# An antibody Fv against a Budviciaceae carrier domain

The binder covered a largely helical face of a carrier domain-containing protein from Budviciaceae, where nonpolar side chains lay beside a loop rich in charged residues. Nothing was measured in the lab: all structures and outcomes here came from computation.

Target sequence: MDYLQQSKTILSGCLSVPVDRIEADSTLEGLKPGLDSVTFASIMMEVERRVKKEVPAAEWLDLETAADLARILERHGRE

Starting Fv: VH: EVQLQESGPSLVKPSQTLSLTCSVTGDPDSNDEASWIRKFPGNKLEYMGYIYSDGSTEYHPSLKSRISITRDTSKNQHYLQLSSVTTEDTATYYCANKSKGYWGEGTLVTVSA VL: DIVLTQSPATLSVTPGDSVSLSCRASQSVYFFLHWYQQKSHESPRLLIKYVNYLMSGIPSRFSGSGSGTDFTLSINSVETEDFGMYFCQQSYSEHKTFGGGTKLEIK

The two are predicted to dock like this:
Amino acid sequence: MDYLQQSKTILSGCLSVPVDRIEADSTLEGLKPGLDSVTFASIMMEVERRVKKEVPAAEWLDLETAADLARILERHGRE
Amino acid sequence: EVQLQESGPSLVKPSQTLSLTCSVTGDPDSNDEASWIRKFPGNKLEYMGYIYSDGSTEYHPSLKSRISITRDTSKNQHYLQLSSVTTEDTATYYCANKSKGYWGEGTLVTVSA
Amino acid sequence: DIVLTQSPATLSVTPGDSVSLSCRASQSVYFFLHWYQQKSHESPRLLIKYVNYLMSGIPSRFSGSGSGTDFTLSINSVETEDFGMYFCQQSYSEHKTFGGGTKLEIK
Repeated sequence: MDYLQQSKTILSGCLSVPVDRIEADSTLEGLKPGLDSVTFASIMMEVERRVKKEVPAAEWLDLETAADLARILERHGRE
Repeated sequence: EVQLQESGPSLVKPSQTLSLTCSVTGDPDSNDEASWIRKFPGNKLEYMGYIYSDGSTEYHPSLKSRISITRDTSKNQHYLQLSSVTTEDTATYYCANKSKGYWGEGTLVTVSA
Repeated sequence: DIVLTQSPATLSVTPGDSVSLSCRASQSVYFFLHWYQQKSHESPRLLIKYVNYLMSGIPSRFSGSGSGTDFTLSINSVETEDFGMYFCQQSYSEHKTFGGGTKLEIK
């Protein structure tokens, strides 16, 4: 599975941004200025639903870009 | 809908091993991971440990010398073993799907001579 | 260990009242704080994950707020089915812990 494409799909759904506007270096803040905690939580919930396990907190704290999210998916993904 | 059900003996003697089974039914996406939590008399909750979808485990540090969490994916079952129990291990034991927030009904285990 | 201190221990209210339940952490847990409800004769259920994300099926009268060390669960206009125990839980550290609980009871 293409983890960058999974990242873009998740961000597109959670941020309400067309998937073709998301690049690997797109920041979450840049895609959705004023990103609130509810929206960020929805991204975390969707990733954890897909990987079927809880992702360590430190990885979330370092998350800035679509590529960062793809690395989280790759590290914890088996599908 | 996922459903979790704990089963096992309700009475265990000190120094023995407590063994519980968690049977998971319903949502097939929820069968791969589980946590075990216990509730002591007085409503205090303790997180005991977790088994990830890849079979790796994390245990509460105070329990890691005595605890084992395993699973049989072909039976959709998870297992808790707690060795060398004392009366301080008397509690209601729950299994849970932590990412989706579903818990079993819980089973009271009393450790008594 | 990260200690979560919930207050008050018991909160007695009349249906229709609005209430706030406090959870304080001994060190920052950022936003890795969750709320559970346990009613009599029922299993605990997850109400709110990551401070303020309301789980599916949970009424909108429930809300969460806070960050770092101070967190609040709010219930706007308590209903009779809301009485029971409420626990906070942190997942910031690998050694996850629960608070001691707040009992919400009818006055």

Binder residues are labelled VH or VL and numbered sequentially along each chain; residues without a label belong to the target. At the start, VL lay across the helices, covering Met44, Met45, Trp60 and Leu61, while VH met the loop at Lys52, Lys53 and Glu54. Each mutant was made from, and compared with, the best design so far, called the working design.

## 1. VL Phe32 to Met

Swapping VL Phe32 to Met, in CDR-L1, was computed to be unfavorable. The phenyl ring had rested against Ala57, Trp60 and Leu61. The mutant could not be placed reliably on the target, so its contacts were unknown, but a flexible chain may have been a poor substitute for a flat ring.

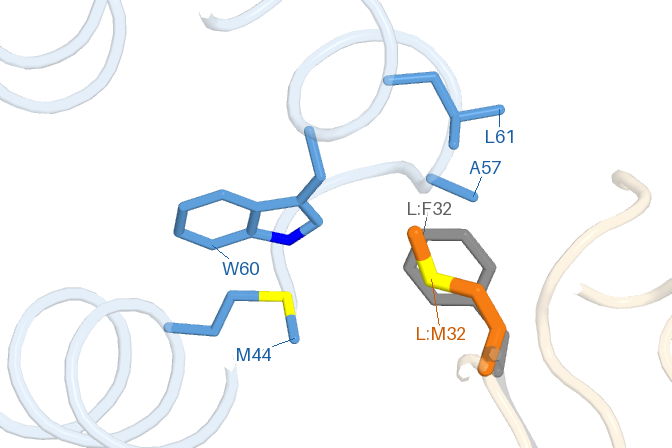
VL Phe32 to Met near Met44, Ala57, Trp60 and Leu61, with the old side chain gray, the new one orange and target residues blue. Only one of the repeated predictions is pictured each time, with dashes for its possible hydrogen bonds; the text goes by what most predictions agree on, which may be fewer bonds.

## 2. VL Phe32 to Ala

VL Phe32 to Ala was also a predicted loss. Again the modelled complex was too uncertain to read. A methyl group would presumably have left much of the nonpolar patch around Trp60 uncovered.

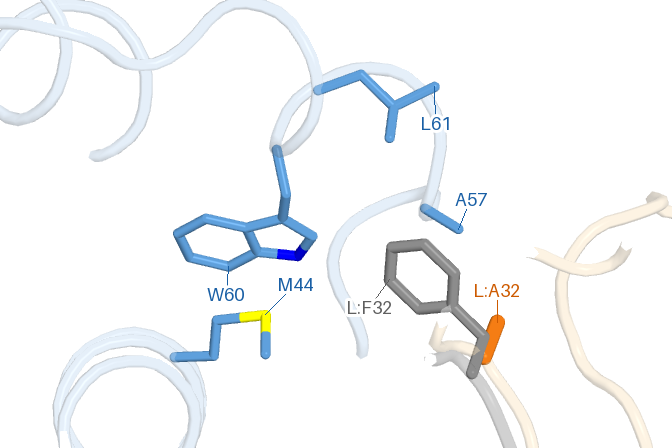
VL Phe32 to Ala, shown with Met44, Ala57, Trp60 and Leu61.

## 3. VH Glu33 to Asp and VL Val29 to Ile

Together, VH Glu33 to Asp and VL Val29 to Ile gave a large predicted gain, and both entered the working design. In CDR-H1, the glutamate had grazed Lys52, and the shorter aspartate grazed Lys53 as well. VL position 29 made no lasting target contact in either form. An acid suits neighboring lysines, but such faint contacts did not explain the size of the gain, and neither swap could be credited alone.

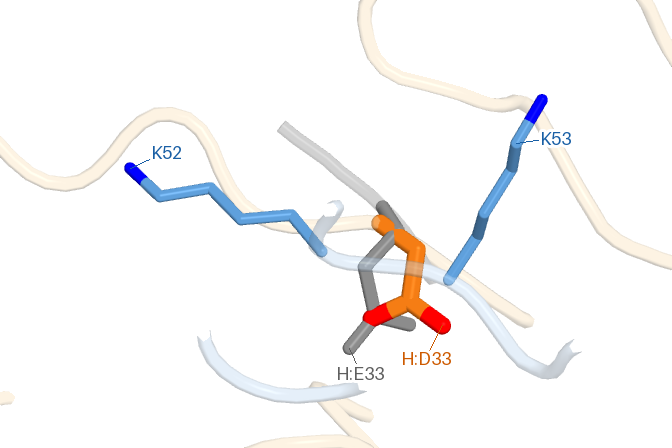
VH Glu33 to Asp beside Lys52 and Lys53.

## 4. VL Phe31 to Ile

VL Phe31 to Ile was predicted to be advantageous and was kept. This CDR-L1 ring had touched Phe40, Met44 and Leu61, whereas isoleucine retained only Met44. A compact, branched side chain may have fitted the helix more comfortably, although the contacts alone did not account for the improvement.

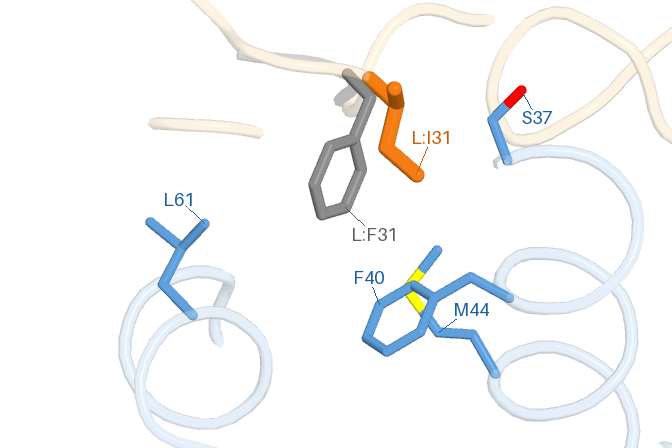
VL Phe31 to Ile among Ser37, Phe40, Met44 and Leu61.

## 5. VH Lys98 to Arg

The CDR-H3 swap VH Lys98 to Arg was computed to be favorable and joined the working design. Arginine preserved the salt bridge to Glu54 and also packed against that residue, probably helped by its broad guanidinium group. Elsewhere, VH Asp29 gained a salt bridge to Arg78.

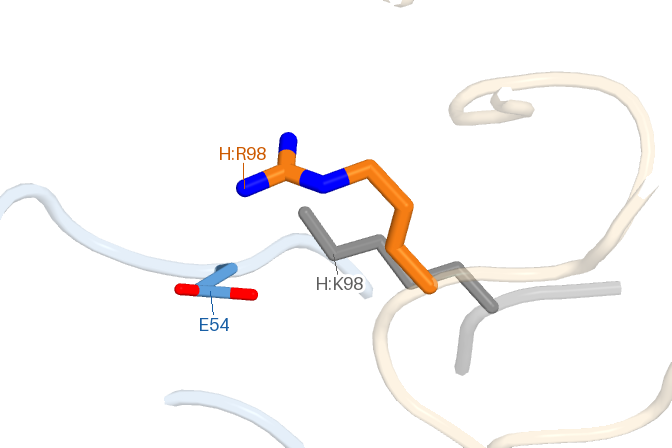
VH Lys98 to Arg next to Glu54.

## 6. VH Ser99 to Ala, VL Val51 to Ala and VL Tyr53 to Glu

Combining VH Ser99 to Ala, VL Val51 to Ala and VL Tyr53 to Glu was predicted to be very damaging. VH Ala99 added Glu54 to its existing Lys53 contact, and VL position 51 stayed off the target. In CDR-L2, VL Glu53 kept the tyrosine's contacts with Ala41, Ser42 and Met45 and added a hydrogen bond to the Ser42 backbone.

However, VL Lys49 lost a salt bridge to Glu54, VL Tyr50 left Ala41, and VL Met55 left Met45. Placing a charge against a mostly nonpolar surface may have been costly, but no swap was isolated.

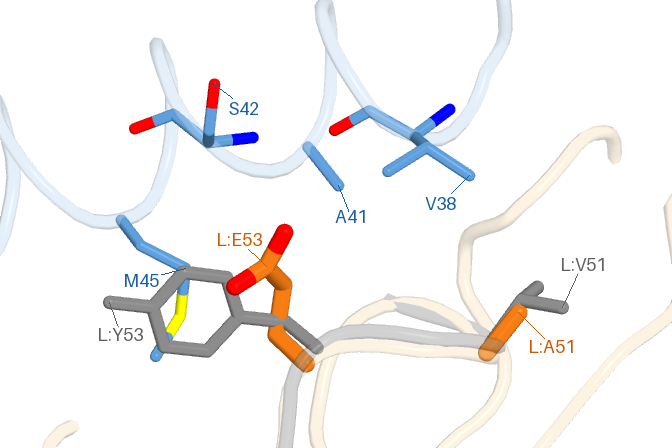
VL Tyr53 to Glu and VL Val51 to Ala, with Val38, Ala41, Ser42 and Met45.

## 7. VL Ser91 to His

A large predicted loss followed VL Ser91 to His in CDR-L3. Serine had only brushed Glu54 and Ala57; histidine packed against Glu54 and hydrogen-bonded to it. Meanwhile, VL Lys49 lost its bridge to Glu54, VL Tyr92 left Leu61, and VH Ser99 left Lys53. The bulkier ring probably made its new bond at its neighbors' expense.

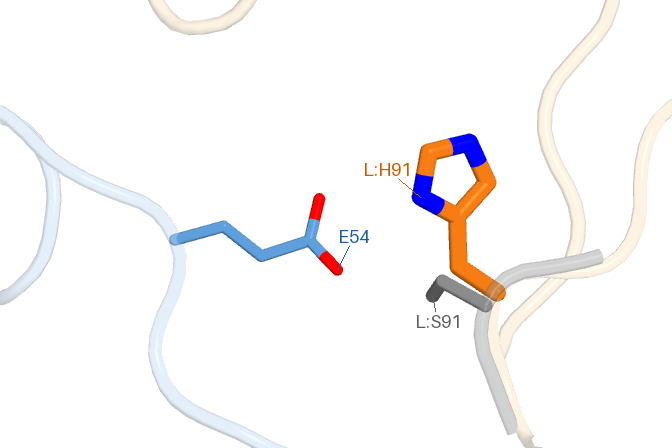
VL Ser91 to His beside Glu54.

## 8. VL Lys96 to Ser

VL Lys96 to Ser was predicted to be tolerated, with essentially no change, and the working design kept its lysine. That CDR-L3 side chain had made only glancing contact with Glu54, and serine made no persistent contact, so there was apparently little to lose.

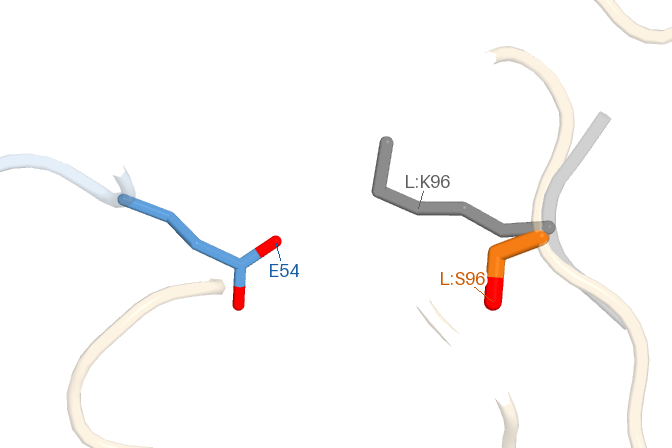
VL Lys96 to Ser near Glu54.

## 9. VL Tyr53 to Trp

Changing VL Tyr53 to Trp was computed to be unfavorable. The indole still lay on Ser42 and Met45 but no longer on Ala41. The salt bridges from VH Asp29 to Arg78 and from VL Lys49 to Glu54 also disappeared, suggesting that the larger ring shifted how the Fv sat.

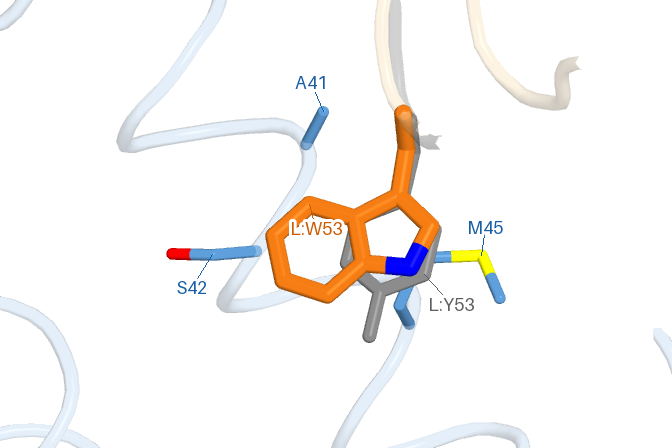
VL Tyr53 to Trp against Ala41, Ser42 and Met45.

## 10. VH Ala34 to Tyr, VH Gly101 to Val and VL Asn52 to Thr

VH Ala34 to Tyr, VH Gly101 to Val and VL Asn52 to Thr jointly produced a predicted gain, and all were carried forward. Neither VH position held a target contact before or after. In CDR-L2, threonine stayed against Val38 but gave up the asparagine's hydrogen bond to Ser37.

Farther away, VH Asn31 gained a hydrogen bond to the His76 backbone and packed against Arg78, while VH Asp33 formed a salt bridge with Lys53. These additions may have outweighed contacts lost by VH Ser99, VL Tyr30 and VL Tyr53, though the responsible swap remained unknown.

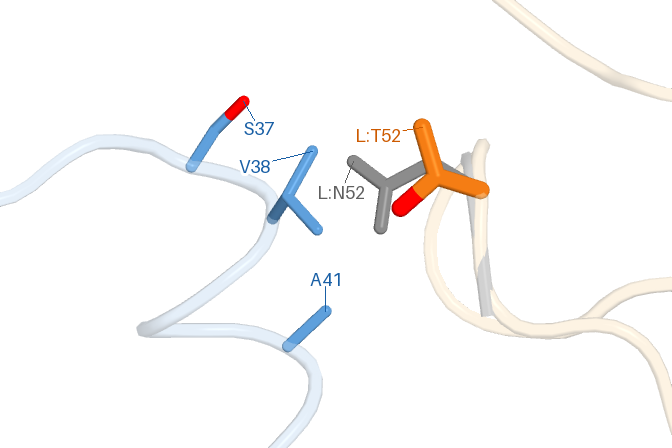
VL Asn52 to Thr, shown with Ser37, Val38 and Ala41.

## 11. VL Tyr50 to Asn

VL Tyr50 to Asn was predicted to be damaging. This CDR-L2 tyrosine had stretched across Ala41, Met44, Met45 and Glu48, hydrogen-bonding to the last. Asparagine reached only Met44, and VH Asn31 lost its bond to His76. The short amide seemed unable to replace a ring that offered both nonpolar surface and a polar tip.

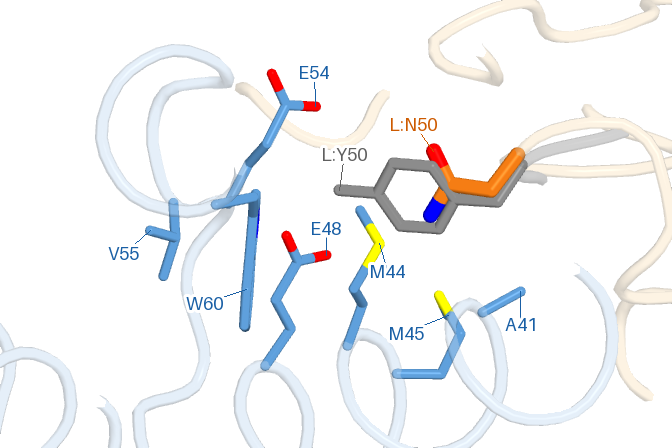
VL Tyr50 to Asn, with target residues including Ala41, Met44, Met45 and Glu48.

## 12. VL Phe32 to Tyr

For VL Phe32 to Tyr, the predicted loss was large. Phenylalanine had by then been contacting Met44, Ala57, Trp60 and Leu61; tyrosine held only Ala57 and Trp60. VL Tyr30, VL Ile31 and VL Tyr92 lost contacts too. The hydroxyl probably found neither room nor a partner. Taken with methionine and alanine, this pointed to a site suited to an unsubstituted phenyl ring.

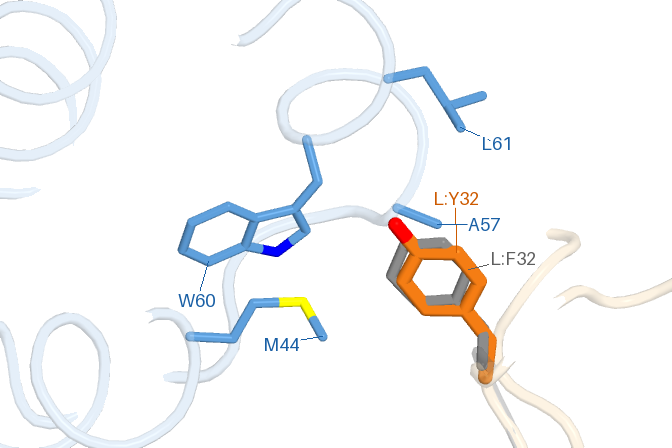
VL Phe32 to Tyr among Met44, Ala57, Trp60 and Leu61.

## 13. VH Asn31 to Ser, VH Arg98 to Ile and VL Tyr50 to Lys

The combination of VH Asn31 to Ser, VH Arg98 to Ile and VL Tyr50 to Lys was computed to be strongly unfavorable. VH Ser31 lacked the asparagine's hydrogen bonds to the Val51 and His76 backbones and its packing on Arg78. VH Ile98 scarcely reached Glu54, against which arginine had packed. VL Lys50 still covered Ala41, Met44 and Met45 and formed a salt bridge with Glu48, but VL Lys49 lost its bridge to Glu54. The weakened VH contacts were a plausible cause, yet blame could not be divided among the swaps.

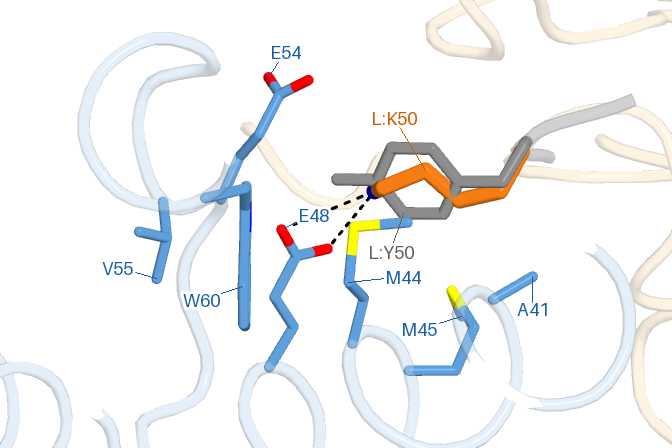
VL Tyr50 to Lys, with target residues including Ala41, Met44, Met45 and Glu48.

## 14. VL Tyr50 to Ser

VL Tyr50 to Ser was predicted to be highly damaging. Serine merely skimmed Ala41 and Met44, leaving Met45 and Glu48 out of reach. VH Asn31 also lost His76 and Arg78, and VH Asp33 lost its bridge to Lys53. As with asparagine, removing the ring appeared to unsettle even distant parts of the interface.

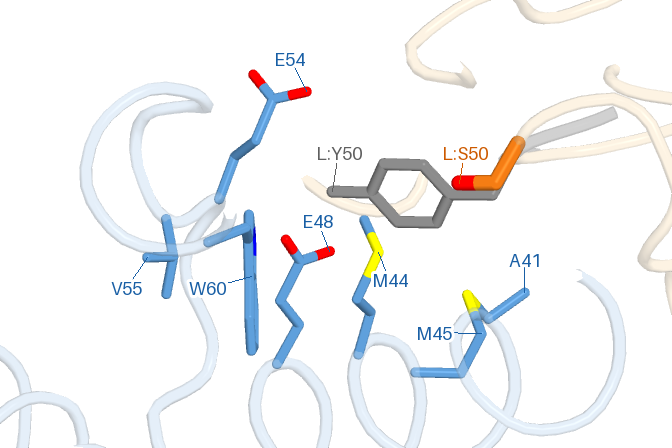
VL Tyr50 to Ser, with target residues including Ala41, Met44, Met45 and Glu48.

## 15. VH Asp29 to His

VH Asp29 to His, in CDR-H1, was computed to be about neutral and was not adopted. Aspartate had formed salt bridges with Lys52 and Arg78, while histidine made no stable contact. The contacts did not explain this tolerance, although salt bridges exposed to water often contribute little.

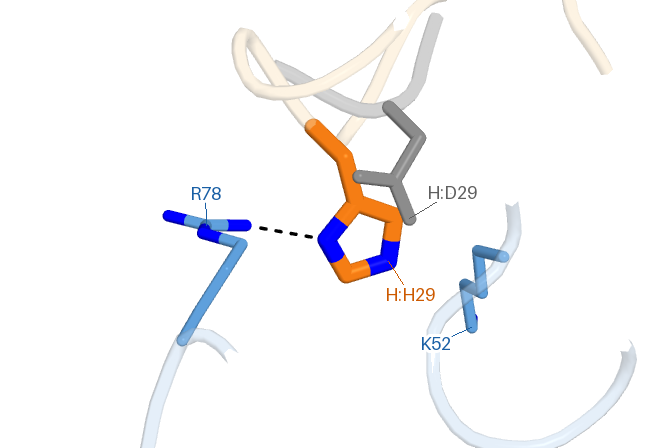
VH Asp29 to His near Lys52 and Arg78.

## The resulting design and the target's preferences

Mutant 10 was the best design overall, with a confidently modelled interface and a large predicted gain over the start. It carried Asp33, Tyr34, Arg98 and Val101 in VH, and Ile29, Ile31 and Thr52 in VL.

Final Fv: VH: EVQLQESGPSLVKPSQTLSLTCSVTGDPDSNDDYSWIRKFPGNKLEYMGYIYSDGSTEYHPSLKSRISITRDTSKNQHYLQLSSVTTEDTATYYCANRSKVYWGEGTLVTVSA VL: DIVLTQSPATLSVTPGDSVSLSCRASQSIYIFLHWYQQKSHESPRLLIKYVTYLMSGIPSRFSGSGSGTDFTLSINSVETEDFGMYFCQQSYSEHKTFGGGTKLEIK

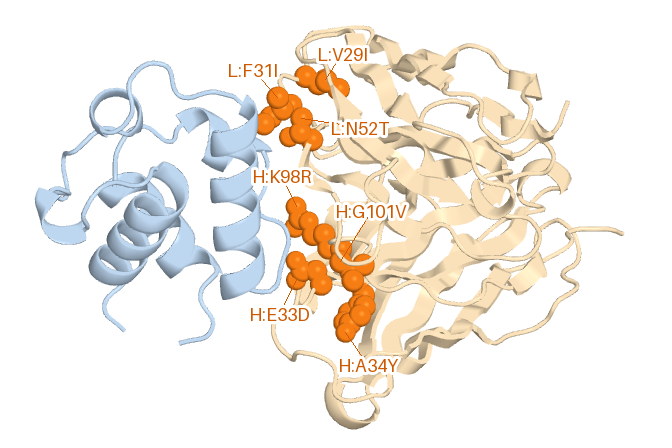
The final complex, with the target pale blue, the binder pale orange and side chains that differ from the start as orange spheres.

On the helices, the predictions favored closely fitted side chains: phenylalanine at VL 32 against Met44, Ala57, Trp60 and Leu61; tyrosine at VL 50, spanning the methionines and bonding to Glu48; tyrosine at VL 53 over Ser42 and Met45; and compact isoleucine at VL 31.

Around the charged loop, they favored arginine at VH 98 beside Glu54, which VL Lys49 also bridged. VH Asp33 facing Lys53 and VH Asn31 bonding to target backbone belonged to the best design, though neither was tested alone. VH Asp29 and VL Lys96 were replaceable when tried, although both made salt bridges in the final model.

The predictions argued against replacing VL Phe32, putting small polar residues at VL 50, enlarging VL 53 or crowding Glu54 from VL 91. Above all, they disfavored adding a hydrogen bond or salt bridge at the cost of the surrounding fit.